An arginine of the target stands on a strand just along from an exposed leucine and isoleucine, placing a positive charge beside a greasy patch. The target is GroES (HSP10), the GroS co-chaperonin of an uncultured Caudovirales phage, and the binder is a nanobody.

Target sequence: MSEVTPIRKQILVAQIARQTVSSGGIIIEGARSVANNETARVLAIGSEVTDVQVGDEVLLDWAKGSPVTIDGQQRIIIKEEFIIAVIDRD

Starting nanobody: EVQLVESGGGLVQPGGSLRLSCTASGMTSRIKLMGWYRQAPGNQRELAATISDRGNTRYADSVKGRFTISRDKNTVYLQMNSLKPEDTAVYYCHLRKLVSPDYLASYWGQGTQVTVSS

Computed backbone of the complex, before any changes:
């Protein structure tokens, strides 16, 4: 398994894709709906990152991420400043 | 399966020191984060310190400068210096392991009691 270590304030995340299912069981997917249903998992952080840790689930500005493929898995590298929030799910 | 075995807790006077250790065994590949949480009676479990597989550390504000986390392979250590009565808690070893492309599973130890009293 290849390993990527972000530098400085860069963060490596995995997109957490979720399907949206209506009350009638219809799967709703489309470009207009994806922002609120997609979060990311922090997999690695650069040495200067202070506001998130490995394992956090985050909201981020997807337009600012740089997609990369590592071992057949799509990942995103993004600067810490474009992480919007850490999600605490129950 | 991953198993966690903690040691090093006990009774100590204010100002004293303890060193906790925790060893992960079993299926230990892809451990991305190890650390320690603590829970005092009547409180929620809270972070004390974590360390990633790349050495990135985090500390609760209440322990910064007094606690030091370190890791050697699958063993994590917490050096606790200048202990205060408010550090009294059960300390739980915690790790997170990447088990799918986007999910880190959590594993918890049974806990070790730390008591700081005169």
């Amino acid at each position: 398994m290849s390993e990527v270590t972000p530098i400085r304030k860069q963060i490596l995340v995995a997109q957490i894709a979720r399907q949206t299912v209506s009350s009638g069981g219809i799967i709703i997917e489309g470009a207009r709906s994806v922002a609120n249903n997609e979060t990311a998992r922090v997999l690695a952080i650069g040495s200067e990152v202070t506001d998130v840790q490995v394992g956090d689930e985050v909201l981020l500005d997807w337009a600012k991420g740089s997609p990369v493929t590592i071992d057949g898995q799509q990942r995103i590298i993004i600067k810490e400043e474009f992480i919007i929030a850490v999600i605490d799910r129950d | 399966e991953v198993q966690l075995v903690e040691s090093g807790g006990g009774l100590v006077q204010p100002g004293g020191s303890l060193r906790l250790s925790c060893t992960a065994s079993g299926m230990t590949s892809r451990i991305k984060l190890m650390g320690w949480y603590r829970q005092a009676p009547g409180n929620q479990r809270e972070l004390a310190a974590t360390i990633s597989d790349r050495g990135n550390t985090r500390y609760a504000d209440s322990v910064k400068g007094r606690f030091t986390i370190s890791r050697d392979k699958n063993t994590v250590y917490l050096q606790m210096n200048s202990l205060k009565p408010e550090d009294t808690a059960v300390y739980y070893c915690h790790l997170r392991k990447l088990v799918s492309p986007d999910y880190l599973a959590s594993y918890w130890g049974q806990g070790t009691q730390v008591t700081v009293s005169s």

Every structure and binding outcome here is computed, and none is measured. Residues are numbered sequentially along each chain, not by an antibody scheme. Substitutions are always in the binder, and each variant is compared with the current lead, initially the starting nanobody.

## Arginine at 101

P101→R, in CDR3, weakens predicted binding. Like proline, arginine rests against target Q73 and hydrogen-bonds through its backbone to target R75. It adds no contact, and may cost the loop some of proline's rigidity.

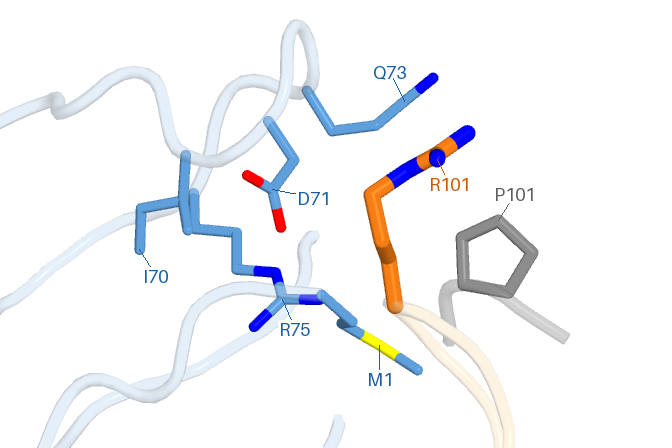
P101→R near target Q73 and R75, with the old side chain gray, the new one orange and target residues blue. The close-ups each come from a single predicted structure, whose polar contacts are dashed; only those that persist from model to model count as bonds in the text.

## Tryptophan at 56

With N56→W in CDR2, the nanobody is a far poorer predicted binder. Asparagine lies against target I45, its backbone hydrogen-bonded to target Q53. The variant cannot be placed reliably, suggesting that the indole ring is too bulky here.

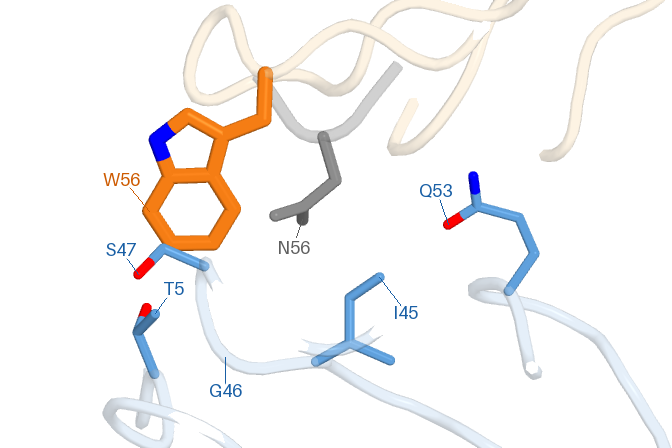
N56→W beside target I45, G46, S47 and Q53.

## Serine at 58

R58→S, also in CDR2, is predicted to impair binding severely. Arginine hydrogen-bonds to the backbone of target V49 and V52 and leans on target T50 and Q53. Serine is probably too short to reach that loop, and no dependable binding position emerges.

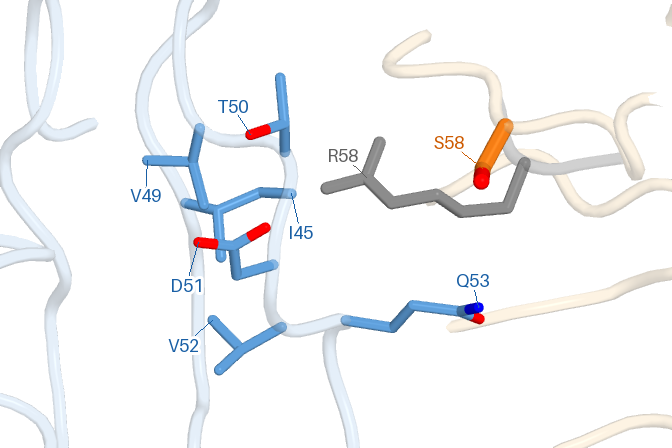
R58→S by target V49, T50, V52 and Q53.

## Valine at 101

P101→V makes binding less likely, by the model. Valine keeps proline's contacts with target Q73 and R75, so contacts do not explain the decline. Lost rigidity is again a possibility.

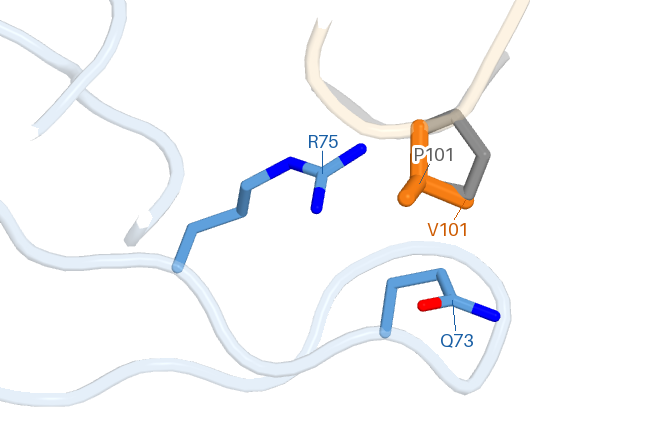
P101→V next to target Q73 and R75.

## Phenylalanine at 98

Predicted binding is much weaker with L98→F in CDR3. Leucine only grazes target M1 and L43, yet phenylalanine leaves the complex uncertain. A light contact need not mean room for a ring.

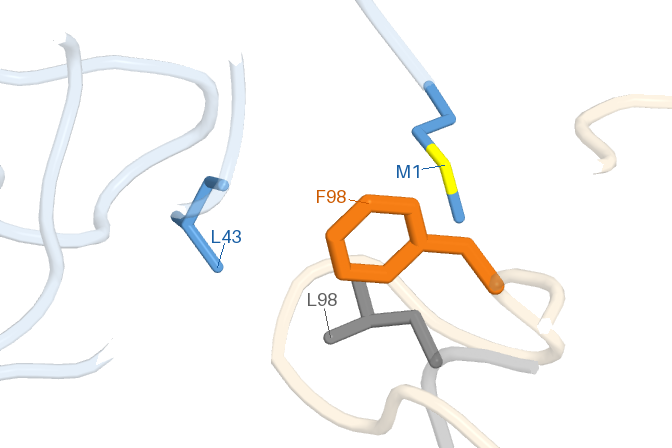
L98→F near target M1 and L43.

## Isoleucine at 50, asparagine at 96

T50→I in CDR2 and R96→N in CDR3 together give a far poorer predicted binder. In the current lead, threonine hydrogen-bonds to target Q53, and arginine to the backbone of target G55. The variant has no trustworthy placement, and either substitution could be responsible.

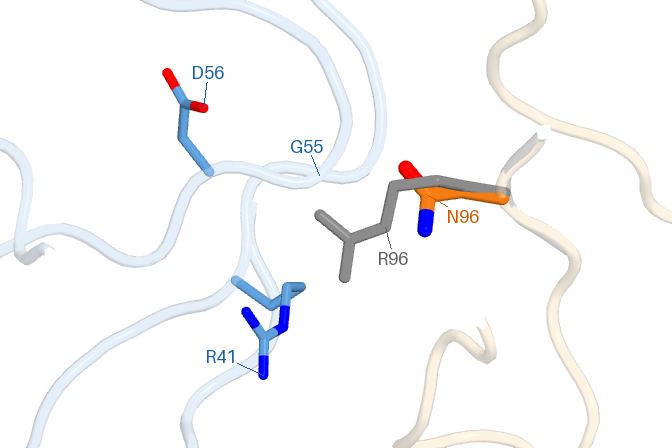
R96→N, overlaid on the earlier pose, near target R41, G55 and D56.

## Histidine at 96

R96→H is predicted to impair binding. Histidine removes a positive charge from beside target R41, but loses the hydrogen bond to target G55 and merely brushes that residue and V54. Although binder K32 gains contact with target V54, arginine's reach seems to matter more.

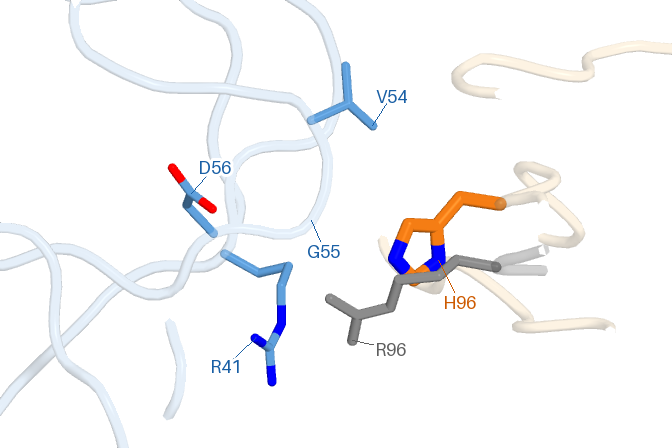
R96→H near target R41, V54 and G55.

## Tryptophan at 102

By the model, D102→W in CDR3 makes binding far less likely. Aspartate sits against target I16, and its backbone hydrogen-bonds to target R41. The variant finds no convincing pose, perhaps from added bulk or the loss of negative charge near the target's arginines.

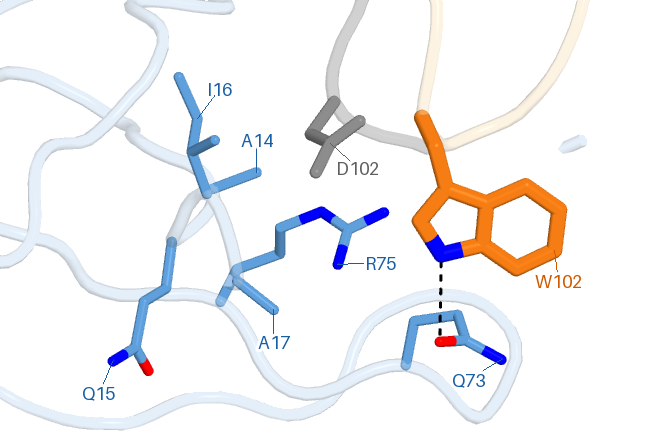
D102→W among target Q15, I16, A17 and R75.

## Leucine at 32

K32→L, in CDR1, strengthens predicted binding. Lysine's salt bridge with target E3 gives way to leucine nestling against target L43 and V54. Covering these nonpolar side chains plausibly repays more than an exposed charge pair does.

The pose also shifts. Binder R54 and N56 gain hydrogen bonds to the backbone of target V4 and I45 respectively, and binder D53 leaves the like-charged target E3, though contacts at target M1 and Q53 are lost. This variant becomes the current lead.

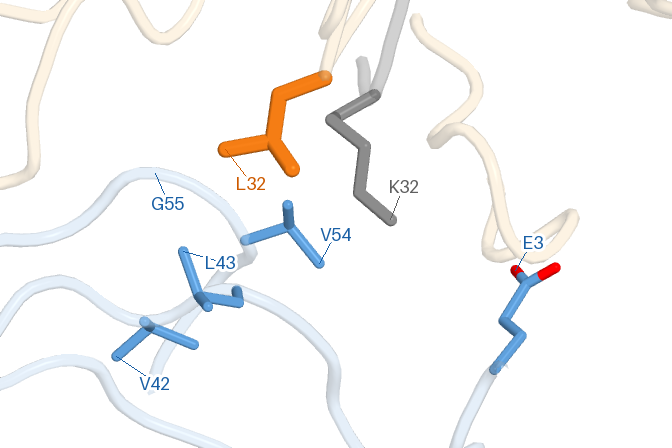
K32→L with target E3, L43 and V54.

## Alanine at 98

L98→A yields a poorer predicted binder. In the current lead, this leucine rests on target L43, whereas alanine holds no lasting contact, and the pose shifts, rearranging contacts around target Q53. Given the phenylalanine result, leucine's intermediate size appears to suit this spot.

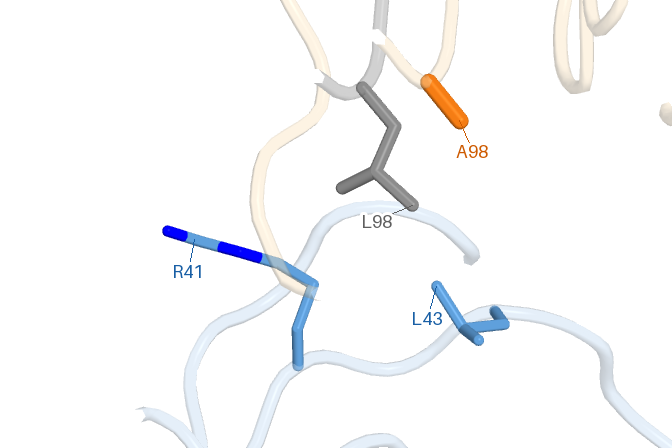
L98→A near target R41 and L43.

## Lysine at 96, arginine at 101

Combining R96→K with P101→R is predicted to improve binding. R96 has no steady partner in the current lead, while lysine lightly meets target V54 and G55. P101, by now touching target A14 and R41, becomes an arginine that hydrogen-bonds to the backbone of target Q15, contacts target Q73 and bonds through its own backbone to target R75.

The pose moves, restoring the hydrogen bond from binder T50 to target Q53. Neither substitution can take sole credit, but P101→R's earlier result alone suggests that its neighbours matter. Both are carried forward.

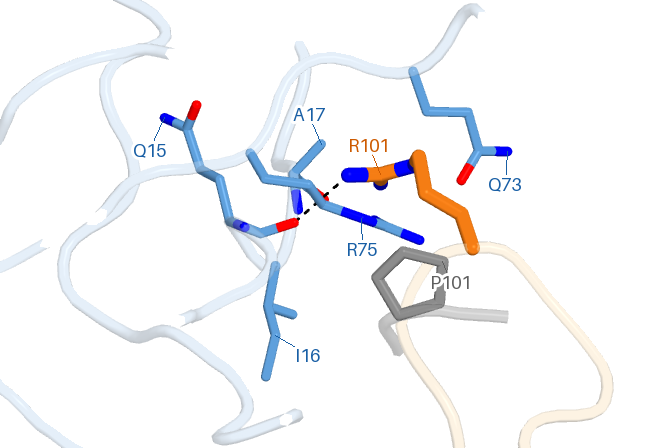
P101→R near target Q15, Q73 and R75, with the old binder overlaid on the new pose.

## Serine at 50

T50→S leaves predicted binding about the same. Serine preserves the hydrogen bond to target Q53, so threonine's methyl group seems dispensable. The current lead keeps threonine.

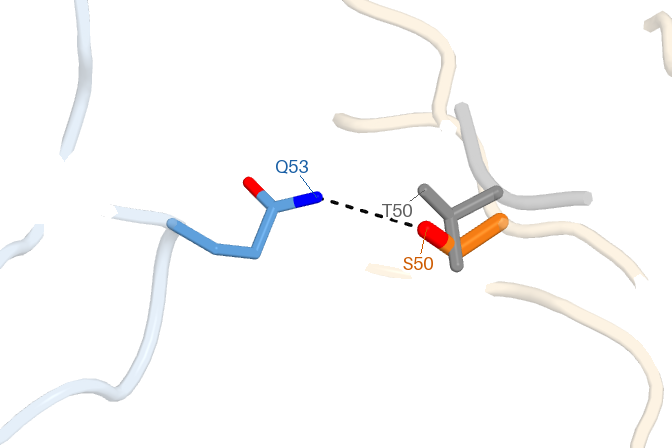
T50→S beside target Q53.

## Threonine at 96

Predicted binding falls sharply with K96→T. Lysine's light touch on target V54 and G55 disappears, and binder L33 loses target Q53, while binder L104 gains target G55. These modest changes hardly explain the drop, though the position seems to prefer a long, positive side chain.

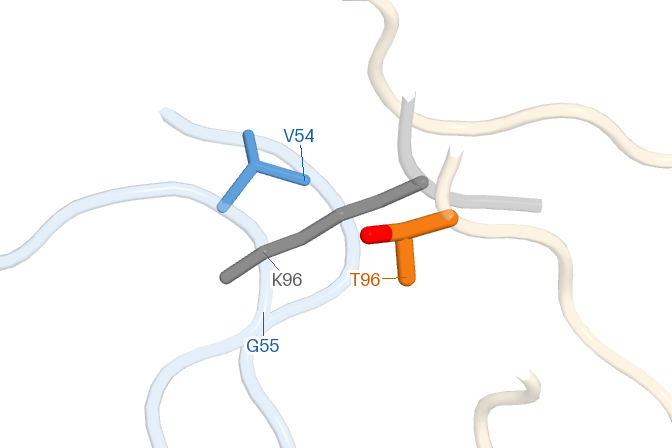
K96→T near target V54 and G55.

## Valine at 56

N56→V makes a better predicted binder. Asparagine's hydrogen bond to the backbone of target I45 goes, but valine fits against target I45 and S47. A compact nonpolar group probably suits this surface, where tryptophan seems too large. Binder K96 gains a hydrogen bond to the backbone of target V54, while binder R101 loses target Q73. This is now the current lead.

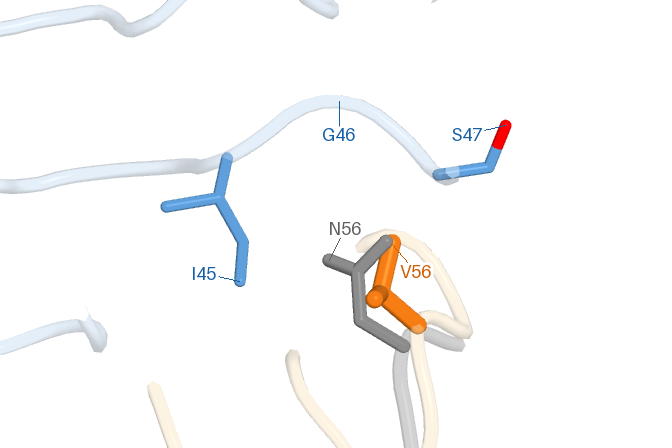
N56→V against target I45, G46 and S47.

## Threonine at 52, lysine at 54

S52→T and R54→K, both in CDR2, have little joint effect on predicted binding. Threonine contacts target I45 and V54, where serine only skims the latter. Lysine trades arginine's hydrogen bond to the backbone of target V4 for a salt bridge with target E3. Binder K96 loses its hydrogen bond, and the pair is not kept.

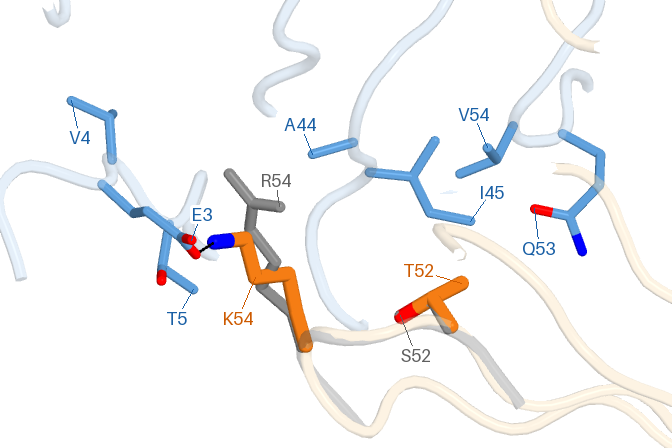
S52→T and R54→K near target E3, V4, T5, I45 and V54.

## Lysine at 54

With R54→K alone, binding is about as likely as before, by the model. Lysine still lies against target T5 and A44, but the hydrogen bonds to target V4 and from binder K96 vanish. Neither appears essential, and the current lead stands.

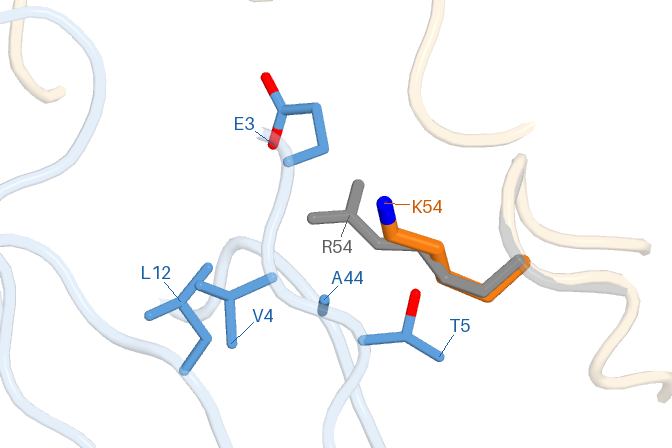
R54→K by target V4, T5 and A44.

## Threonine at 52

S52→T alone is an equally good predicted binder, or nearly so. The added methyl brings fuller contact with target I45 and V54, perhaps offset by losing the hydrogen bond from binder K96. Serine stays.

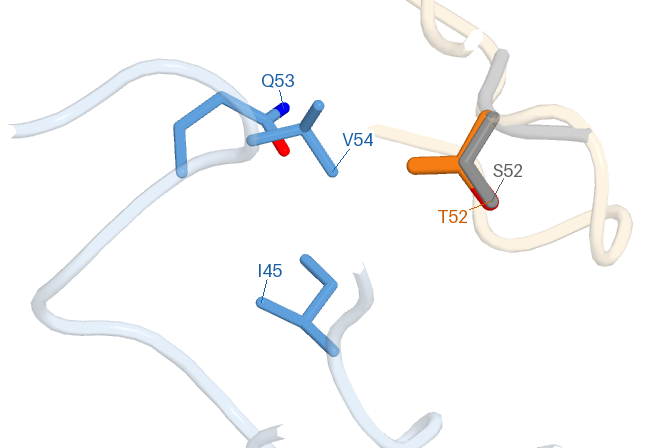
S52→T between target I45, Q53 and V54.

## Lysine at 32, asparagine at 56

Reverting with L32→K and V56→N makes predicted binding much weaker. In a shifted pose, lysine leaves target L43 and regains its salt bridge with target E3, while asparagine hydrogen-bonds to the backbone of target G46, S47 and V49. Binder R54 and R58 lose their bonds to target V4 and V49 respectively. The new polar contacts apparently cannot replace the nonpolar fit, in line with the earlier single substitutions.

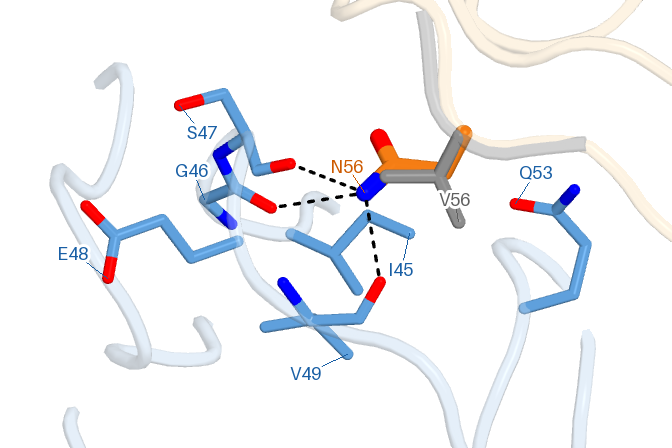
V56→N near target I45, G46, S47 and V49, with the old binder overlaid on the new pose.

## Valine at 58

R58→V is predicted to impair binding greatly. Arginine still bonds to the backbone of target V49 and V52 and rests on target T50, whereas the valine variant has no reliable pose. Like serine, valine lacks the length and the guanidinium group that seem to hold this loop.

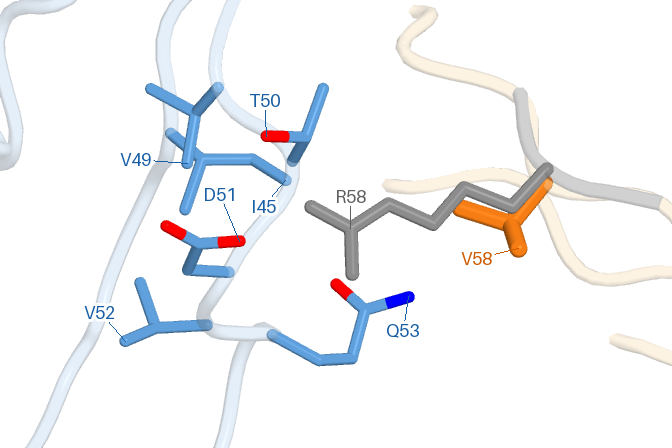
R58→V, overlaid on the earlier pose, by target V49, T50 and V52.

## What the target favors

The best design carries K32→L, N56→V, R96→K and P101→R. It is a far better predicted binder than the starting nanobody, with a confidently modelled interface.

Final sequence: EVQLVESGGGLVQPGGSLRLSCTASGMTSRILLMGWYRQAPGNQRELAATISDRGVTRYADSVKGRFTISRDKNTVYLQMNSLKPEDTAVYYCHLKKLVSRDYLASYWGQGTQVTVSS

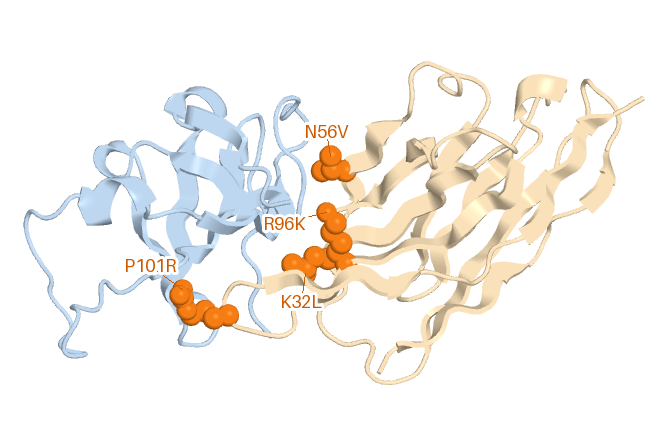
The whole final complex, with the target pale blue, the binder pale orange and side chains that differ from the start as orange spheres.

The predictions favor modestly sized nonpolar side chains on the target's greasy patch: leucine at binder positions 32 and 98, near target L43, and valine at 56, against target I45. Around it, they favor long, positive side chains that reach the target's backbone: R58 for target V49 and V52, and K96 for target V54, paired with R101 for target Q15. Binder D102 is best retained, by target I16 and R41.

There is latitude in CDR2, where binder positions 50 and 52 accept serine or threonine, and 54 accepts arginine or lysine. The predictions argue against large aromatics at 56, 98 and 102, shorter side chains at 58, 96 and 98, and trading the nonpolar contacts at 32 and 56 for polar ones.